User: The target is an endonuclease VII domain-containing protein from Streptomyces.

Target sequence: MAPRYLPRPWIGPLPERWPEERIPIWYAWWRLHDIQDGTCATCSAPAYAIDHDHHTGLVRGLLCVSCNKREGTCRRRAQEGTHPGRPCFQAYWDDPPAAPLRWMHGKSSLSAA

Starting minibinder: MSEKEILIKAFLQFVIEMINNFLFFVEEKKKKKKKGGGDADEDIKEAYEDLMSMIKQSLKEFLEELKKQ

A model of the two together, with the target as the first chain:
Amino acid sequence: MAPRYLPRPWIGPLPERWPEERIPIWYAWWRLHDIQDGTCATCSAPAYAIDHDHHTGLVRGLLCVSCNKREGTCRRRAQEGTHPGRPCFQAYWDDPPAAPLRWMHGKSSLSAA
Amino acid sequence: MSEKEILIKAFLQFVIEMINNFLFFVEEKKKKKKKGGGDADEDIKEAYEDLMSMIKQSLKEFLEELKKQ
């Protein structure tokens, strides 16, 4: 059986002109995918969605489909004071994979709609 | 390769990868037969909403960068 080949989607060097504070999500996604070895920041499932802190705008990491949904539910319950005990994503929120990078998620581009 | 060509390629490669990730998730959900509770269709709908959100944001960023070129 031949090994499975997954060519890198980004073949060339990344442009240095993008300000590190405002990183395009496609660039952040690929970099975090490499940093996280293709896996979700909070479990072993494949990475899927880019996550950011809604208050600071900082990029946090990549989450799988399931954890992305659970993170949103956990965050809402913590904000409403309805989460039983310690919030289940607290450790991730305190030290996400992208924290040292200080990348700003782009501002909501479609908020006017 | 020019900066514009790099931007176009990066955008298209990202969109293709996101679509492939979504299709893989859909196939995994269809392989698992569910009886009773939990609905694979709801999980697929949420993954689709995540996909569209990421593509929309990427498209906006692509268009803003293209205007600078």

Advisor: All structures and binding changes here come from a model's prediction of each variant's interface, not from measurement.

User: Characterise the binding outcome of the binder edits A10->L/Q13->S.

Advisor: Improved predicted binding, so this becomes the working design. In helix 1, leucine keeps alanine's contact with target W26, reaches L14 and adds a backbone hydrogen bond with W30. Serine stays against target P9, meets W30 and hydrogen-bonds to W10's backbone. Either edit could be responsible.

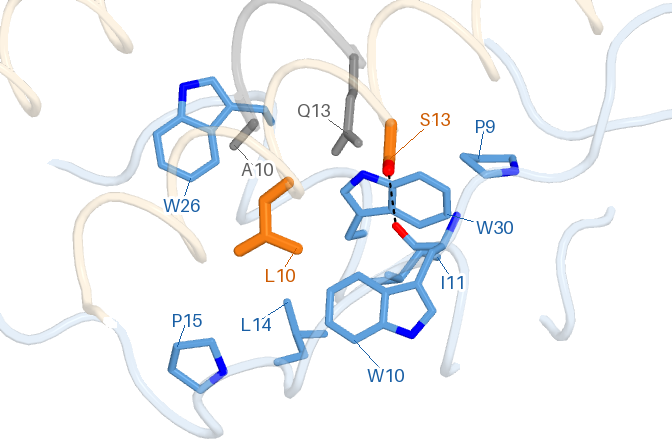
A10->L/Q13->S near target P9, W10, W26 and W30, with old side chains gray, new ones orange and target residues blue. These views use one predicted model apiece and draw its polar contacts as dashes; a bond that most other predictions lack is treated as absent in the text.

User: Label the S13->F/S58->N variant as gain, loss or neutral.

Advisor: A large predicted loss. Phenylalanine lies against target W10, I11 and W30 but gives up P9 and serine's hydrogen bond. In helix 2, asparagine only grazes target I25, where serine rests, and binder A47 loses target Y48 and V65.

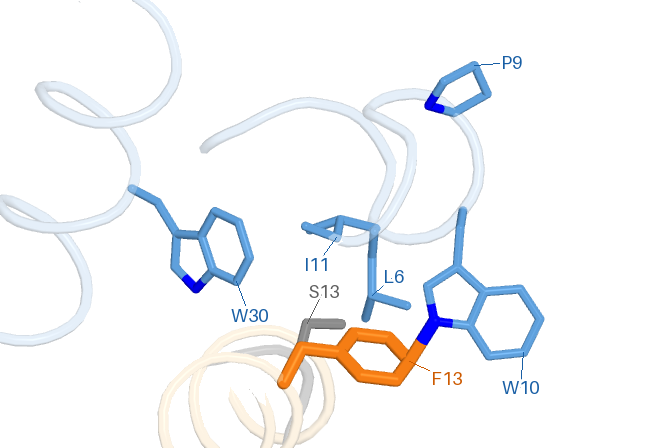
S13->F with target P9, W10, I11 and W30.

User: Does F24->S/Q57->E do anything to binding at all?

Advisor: Not really, it's predicted to be neutral, though the pose shifts. Serine in helix 1 drops the ring's contacts with target A2, P3, Y5 and P46, suggesting they are dispensable. In helix 2, glutamate touches target I25 as glutamine does.

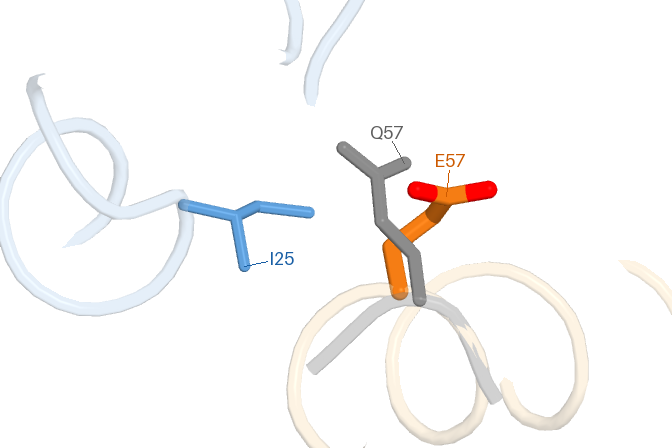
Q57->E beside target I25, with the old binder laid onto the new pose.

User: How does K9->I/I19->E stack up against the working design?

Advisor: Far behind it in predicted binding. Both helix 1 positions let go of a target loop: 9 loses W10 and 19 loses L6. A charged glutamate is plausibly a poor partner for that leucine, but neither edit is isolated.

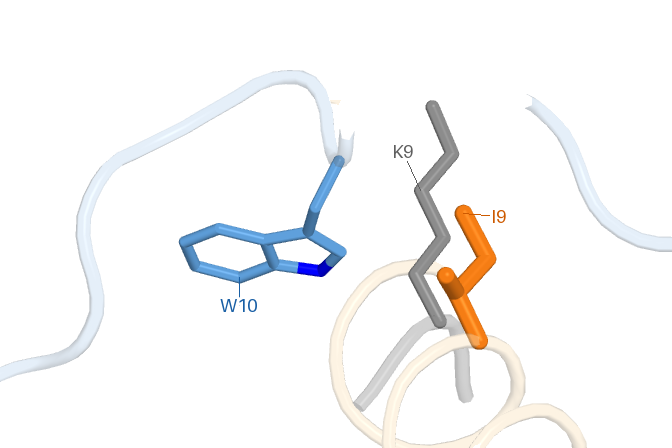
K9->I with target W10.

User: Is S13->A/F24->S an upgrade?

Advisor: No, more of a predicted sidegrade. Position 24 again loses its contacts, while alanine only brushes target W30 and lacks serine's hydrogen bond to W10. Small size may therefore matter more than the hydroxyl at binder position 13.

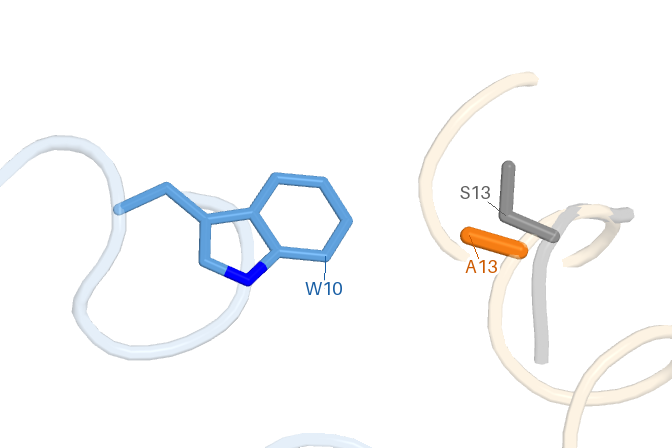
S13->A beside target W10, with the old binder overlaid on the new pose.

User: What is the binding outcome of D50->W/E65->F?

Advisor: Impaired binding is predicted. In helix 2, tryptophan settles on target Y48, which aspartate hardly reaches, and phenylalanine keeps the contact with target W18. However, binder M54 loses target Y48 and binder E61 stops packing against target I25, which may outweigh the added aromatic contact.

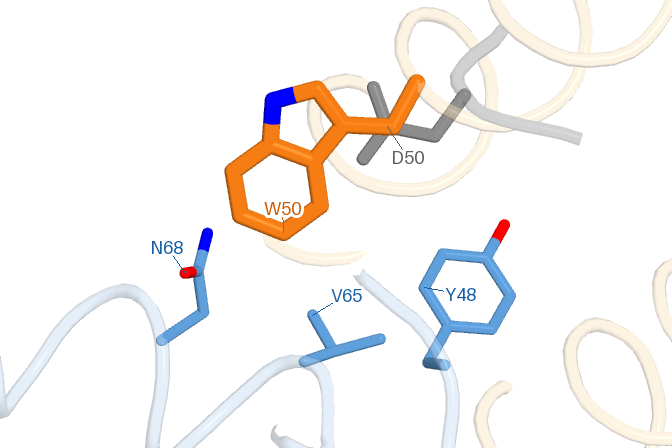
D50->W with target Y48, V65 and N68.

User: Is S13->W/S58->W a gain, a loss or neutral?

Advisor: A large computed loss. Position 13 keeps target W30 but trades P9 and W10 for R4, while 58 stays on I25. The pose shifts and binder A47 loses its backbone hydrogen bond with target Y48, perhaps to make room for the bulky rings.

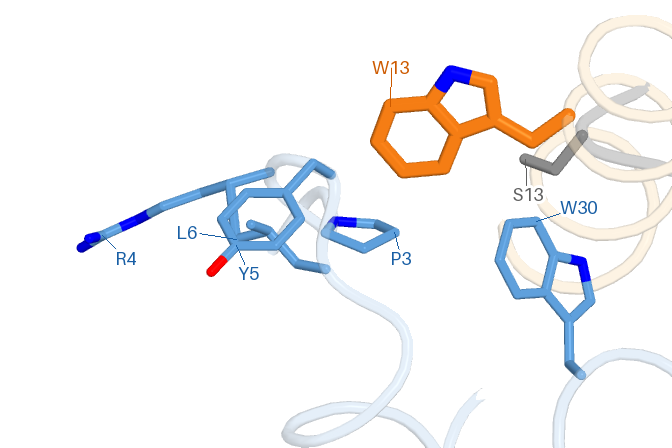
S13->W near target R4 and W30, with the old binder laid onto the new pose.

User: Does F25->K affect binding?

Advisor: Yes, it's predicted to weaken it sharply. This helix 1 lysine still touches target V65 and even hydrogen-bonds to S66, so the contacts don't explain the drop. Possibly the valine needs the nonpolar cover a ring provides.

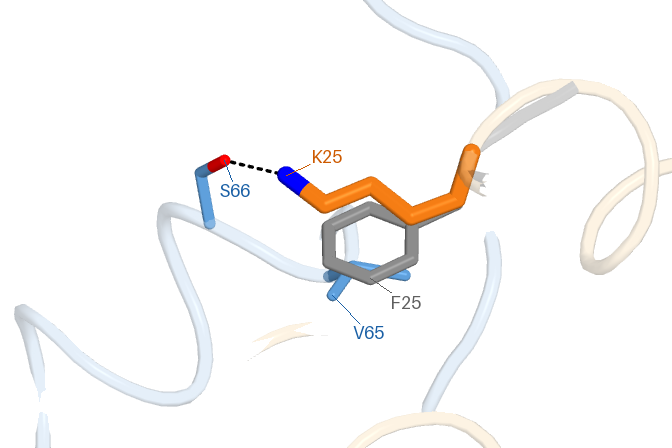
F25->K with target V65 and S66.

User: How does S13->M/S58->I compare with the working design?

Advisor: Far behind it, by prediction. The binder cannot be placed reliably, so there are no new contacts to read. The serines sit against target P9, W30 and I25, where larger side chains may not fit.

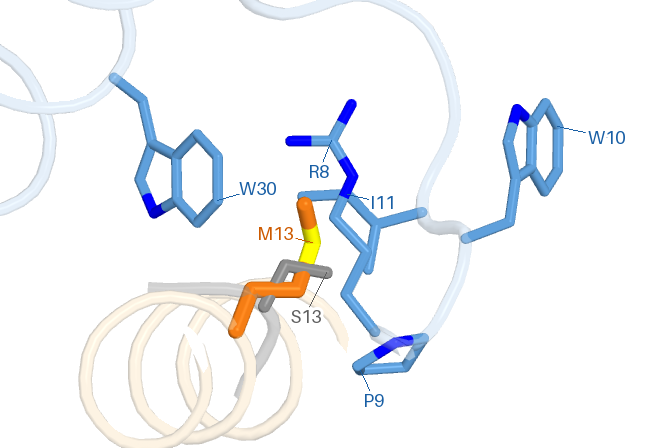
S13->M with target P9, W10 and W30.

User: Is I6->W/M18->L an upgrade?

Advisor: Yes, a predicted upgrade, and both helix 1 edits join the working design. Isoleucine only skims target P13, whereas tryptophan nestles among W10, I11, P15, W18 and Y27 and hydrogen-bonds to the backbone of W10 and I11. Its broad ring and NH group seem suited to this nonpolar patch edged with backbone. Leucine keeps methionine's contacts with target W29 and Y48, and may also contribute.

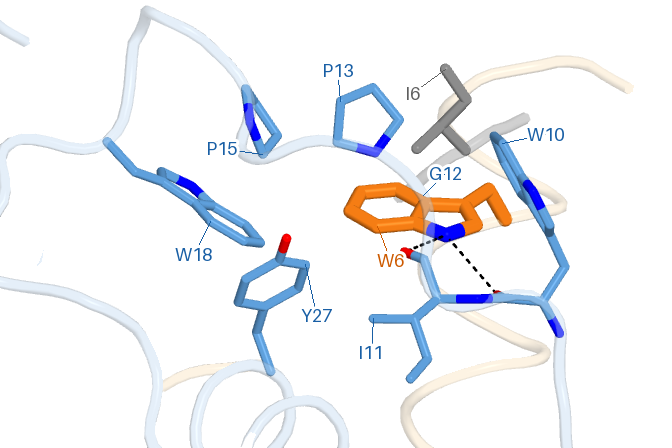
I6->W among target W10, I11, P15, W18 and Y27.

User: Characterise the outcome of F14->V/E46->D.

Advisor: Severely impaired predicted binding, with no dependable pose. In the working design, F14 in helix 1 meets target W26, W29 and W30, and binder E46 in helix 2 forms a salt bridge with target K69. Either shorter replacement might fail to reach its partners.

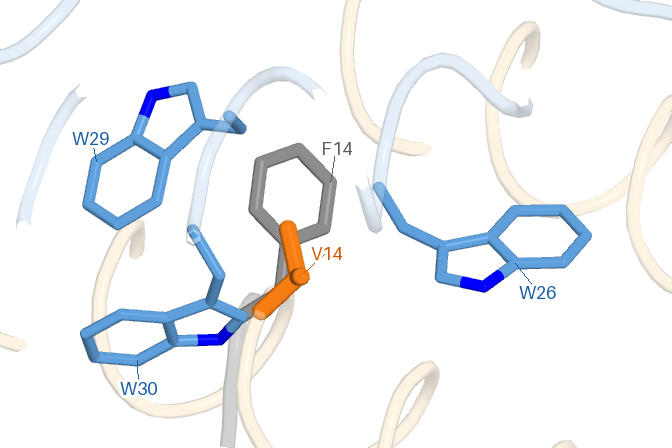
F14->V with target W26, W29 and W30.

User: Gain, loss or neutral for A47->I/F62->N?

Advisor: A large predicted loss, and the binder's placement is uncertain. Both edits are in helix 2. Alanine sits against target V65 with a backbone hydrogen bond to Y48, an approach isoleucine could obstruct. Asparagine removes an aromatic partner of target W26.

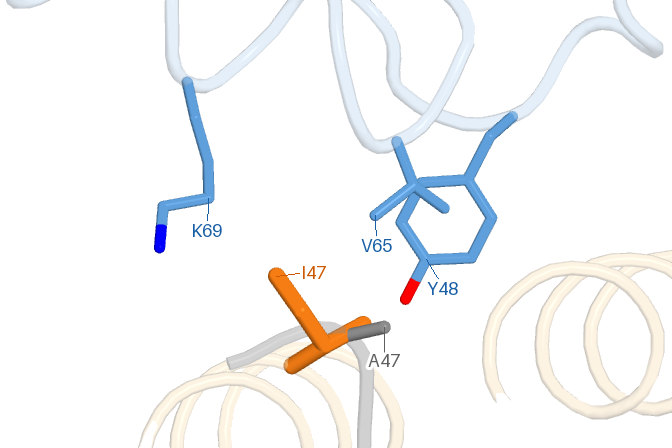
A47->I with target Y48, V65 and K69.

User: Does F11->L change binding at all?

Advisor: Yes, it weakens it in the prediction. Leucine in helix 1 still touches target W26, but binder F62 no longer does, and binder W6 loses target W18 and its hydrogen bond to I11. The phenylalanine may help organise the surrounding aromatic packing.

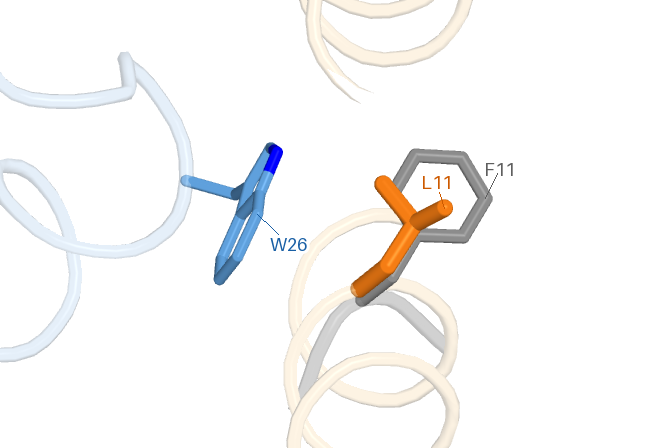
F11->L beside target W26.

User: Where does S58->T/F62->Y stand against the working design?

Advisor: Far behind it in modelled binding. The positions keep their respective target partners, I25 and W26, yet binder W6 loses target I11 and W18. The added methyl or hydroxyl may nudge the binder, though the local contacts show no cause.

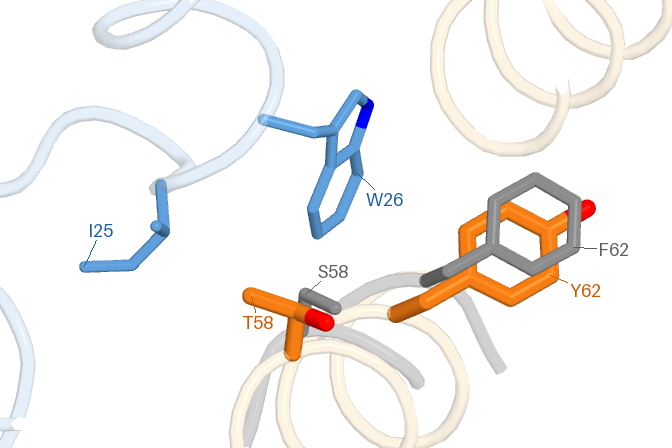
S58->T/F62->Y with target I25 and W26.

User: Is D43->W an upgrade?

Advisor: No, a predicted sidegrade, so the aspartate stays. This helix 2 position exchanges a salt bridge with target K69 for packing against S66 and K69, apparently an even trade.

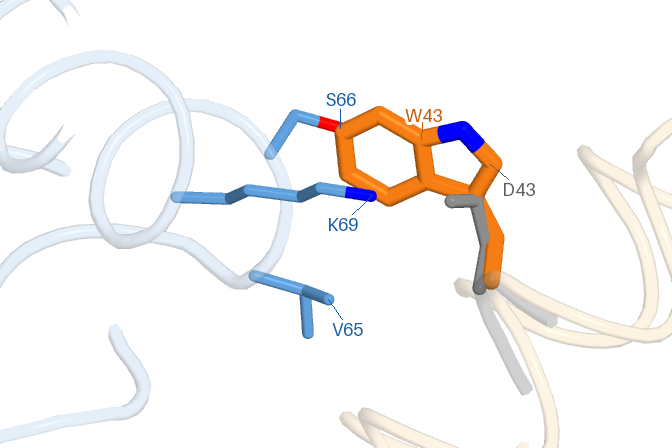
D43->W near target V65, S66 and K69.

User: Describe the binding outcome of S58->G.

Advisor: Improved predicted binding, and the edit enters the working design. Serine's contact with target I25 gives way to a backbone hydrogen bond with W26, while binder F14 and M54 now reach target I25. Glycine usually costs helix stability, but here having no side chain probably lets helix 2 sit closer.

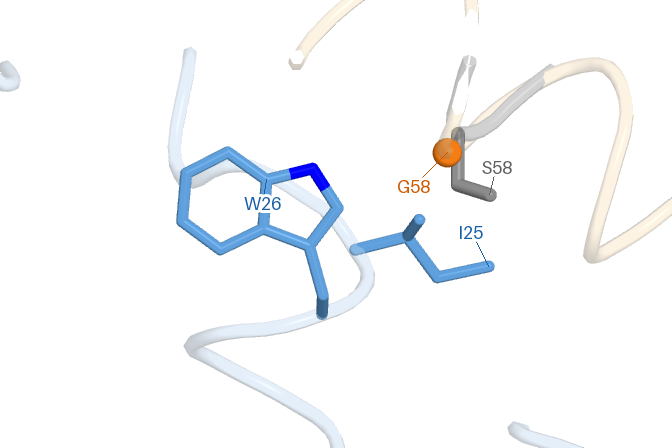
S58->G with target I25 and W26.

User: Label W6->I/G58->S as gain, loss or neutral.

Advisor: A large predicted loss. Of tryptophan's target partners, isoleucine keeps only W10, with no hydrogen bonds. Serine touches target I25 and W26 but lacks glycine's backbone bond. This fits a need for bulk at 6 and clearance at 58.

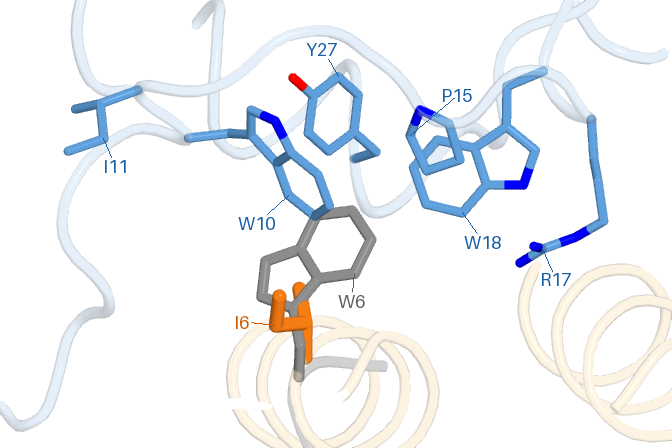
W6->I among target W10, I11, P15, W18 and Y27.

User: Does L10->A/S13->Q do anything to binding?

Advisor: Yes, it's expected to weaken it greatly. Alanine retains target W26 and the backbone bond with W30, but loses leucine's packing against P9, Y27 and W30. Glutamine swaps target P9 for I11, and binder W6 loses target W10. The pair seems to work better with the larger residue at 10.

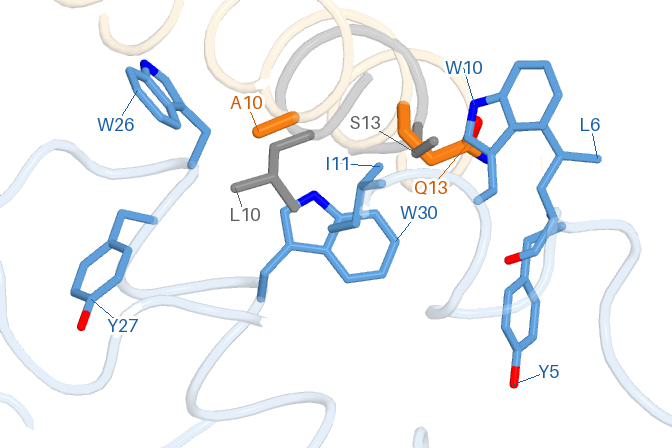
L10->A/S13->Q with target W10, I11, W26, Y27 and W30.

User: Which design comes out best, and what does this target want from a binder?

Advisor: The best carries I6->W/A10->L/Q13->S/M18->L/S58->G, with a confidently modelled interface and far better predicted binding than the start.

Final sequence: MSEKEWLIKLFLSFVIELINNFLFFVEEKKKKKKKGGGDADEDIKEAYEDLMSMIKQGLKEFLEELKKQ

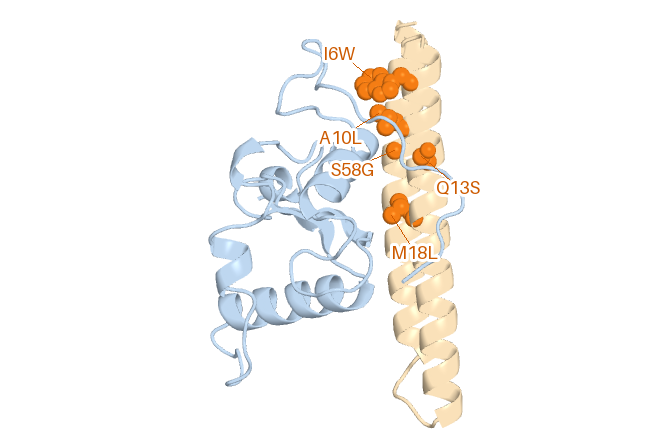
The final complex, with the target pale blue, the binder pale orange and side chains that differ from the start as orange spheres.

The predictions favor large nonpolar side chains along binder helix 1: W6 against the target's W10 to W18 loop, L10, F11 and F14 around target W26, W29 and W30, and binder F25 on target V65. In helix 2, they favor tiny residues where the backbone makes hydrogen bonds, binder A47 with target Y48 and binder G58 with target W26. Binder F62 also covers target W26, and binder E46 pairs with target K69. Binder positions 24 and 43 appear more tolerant.

They disfavor leucine at binder position 11, lysine at 25, and residues larger than serine at 13 or 58. Variants that shorten 14 and 46, enlarge 47, or strip the loop contacts of 9 and 19 also fare badly. The preferences for F11, F25 and G58 rest on single edits, while the others are inferred from paired ones.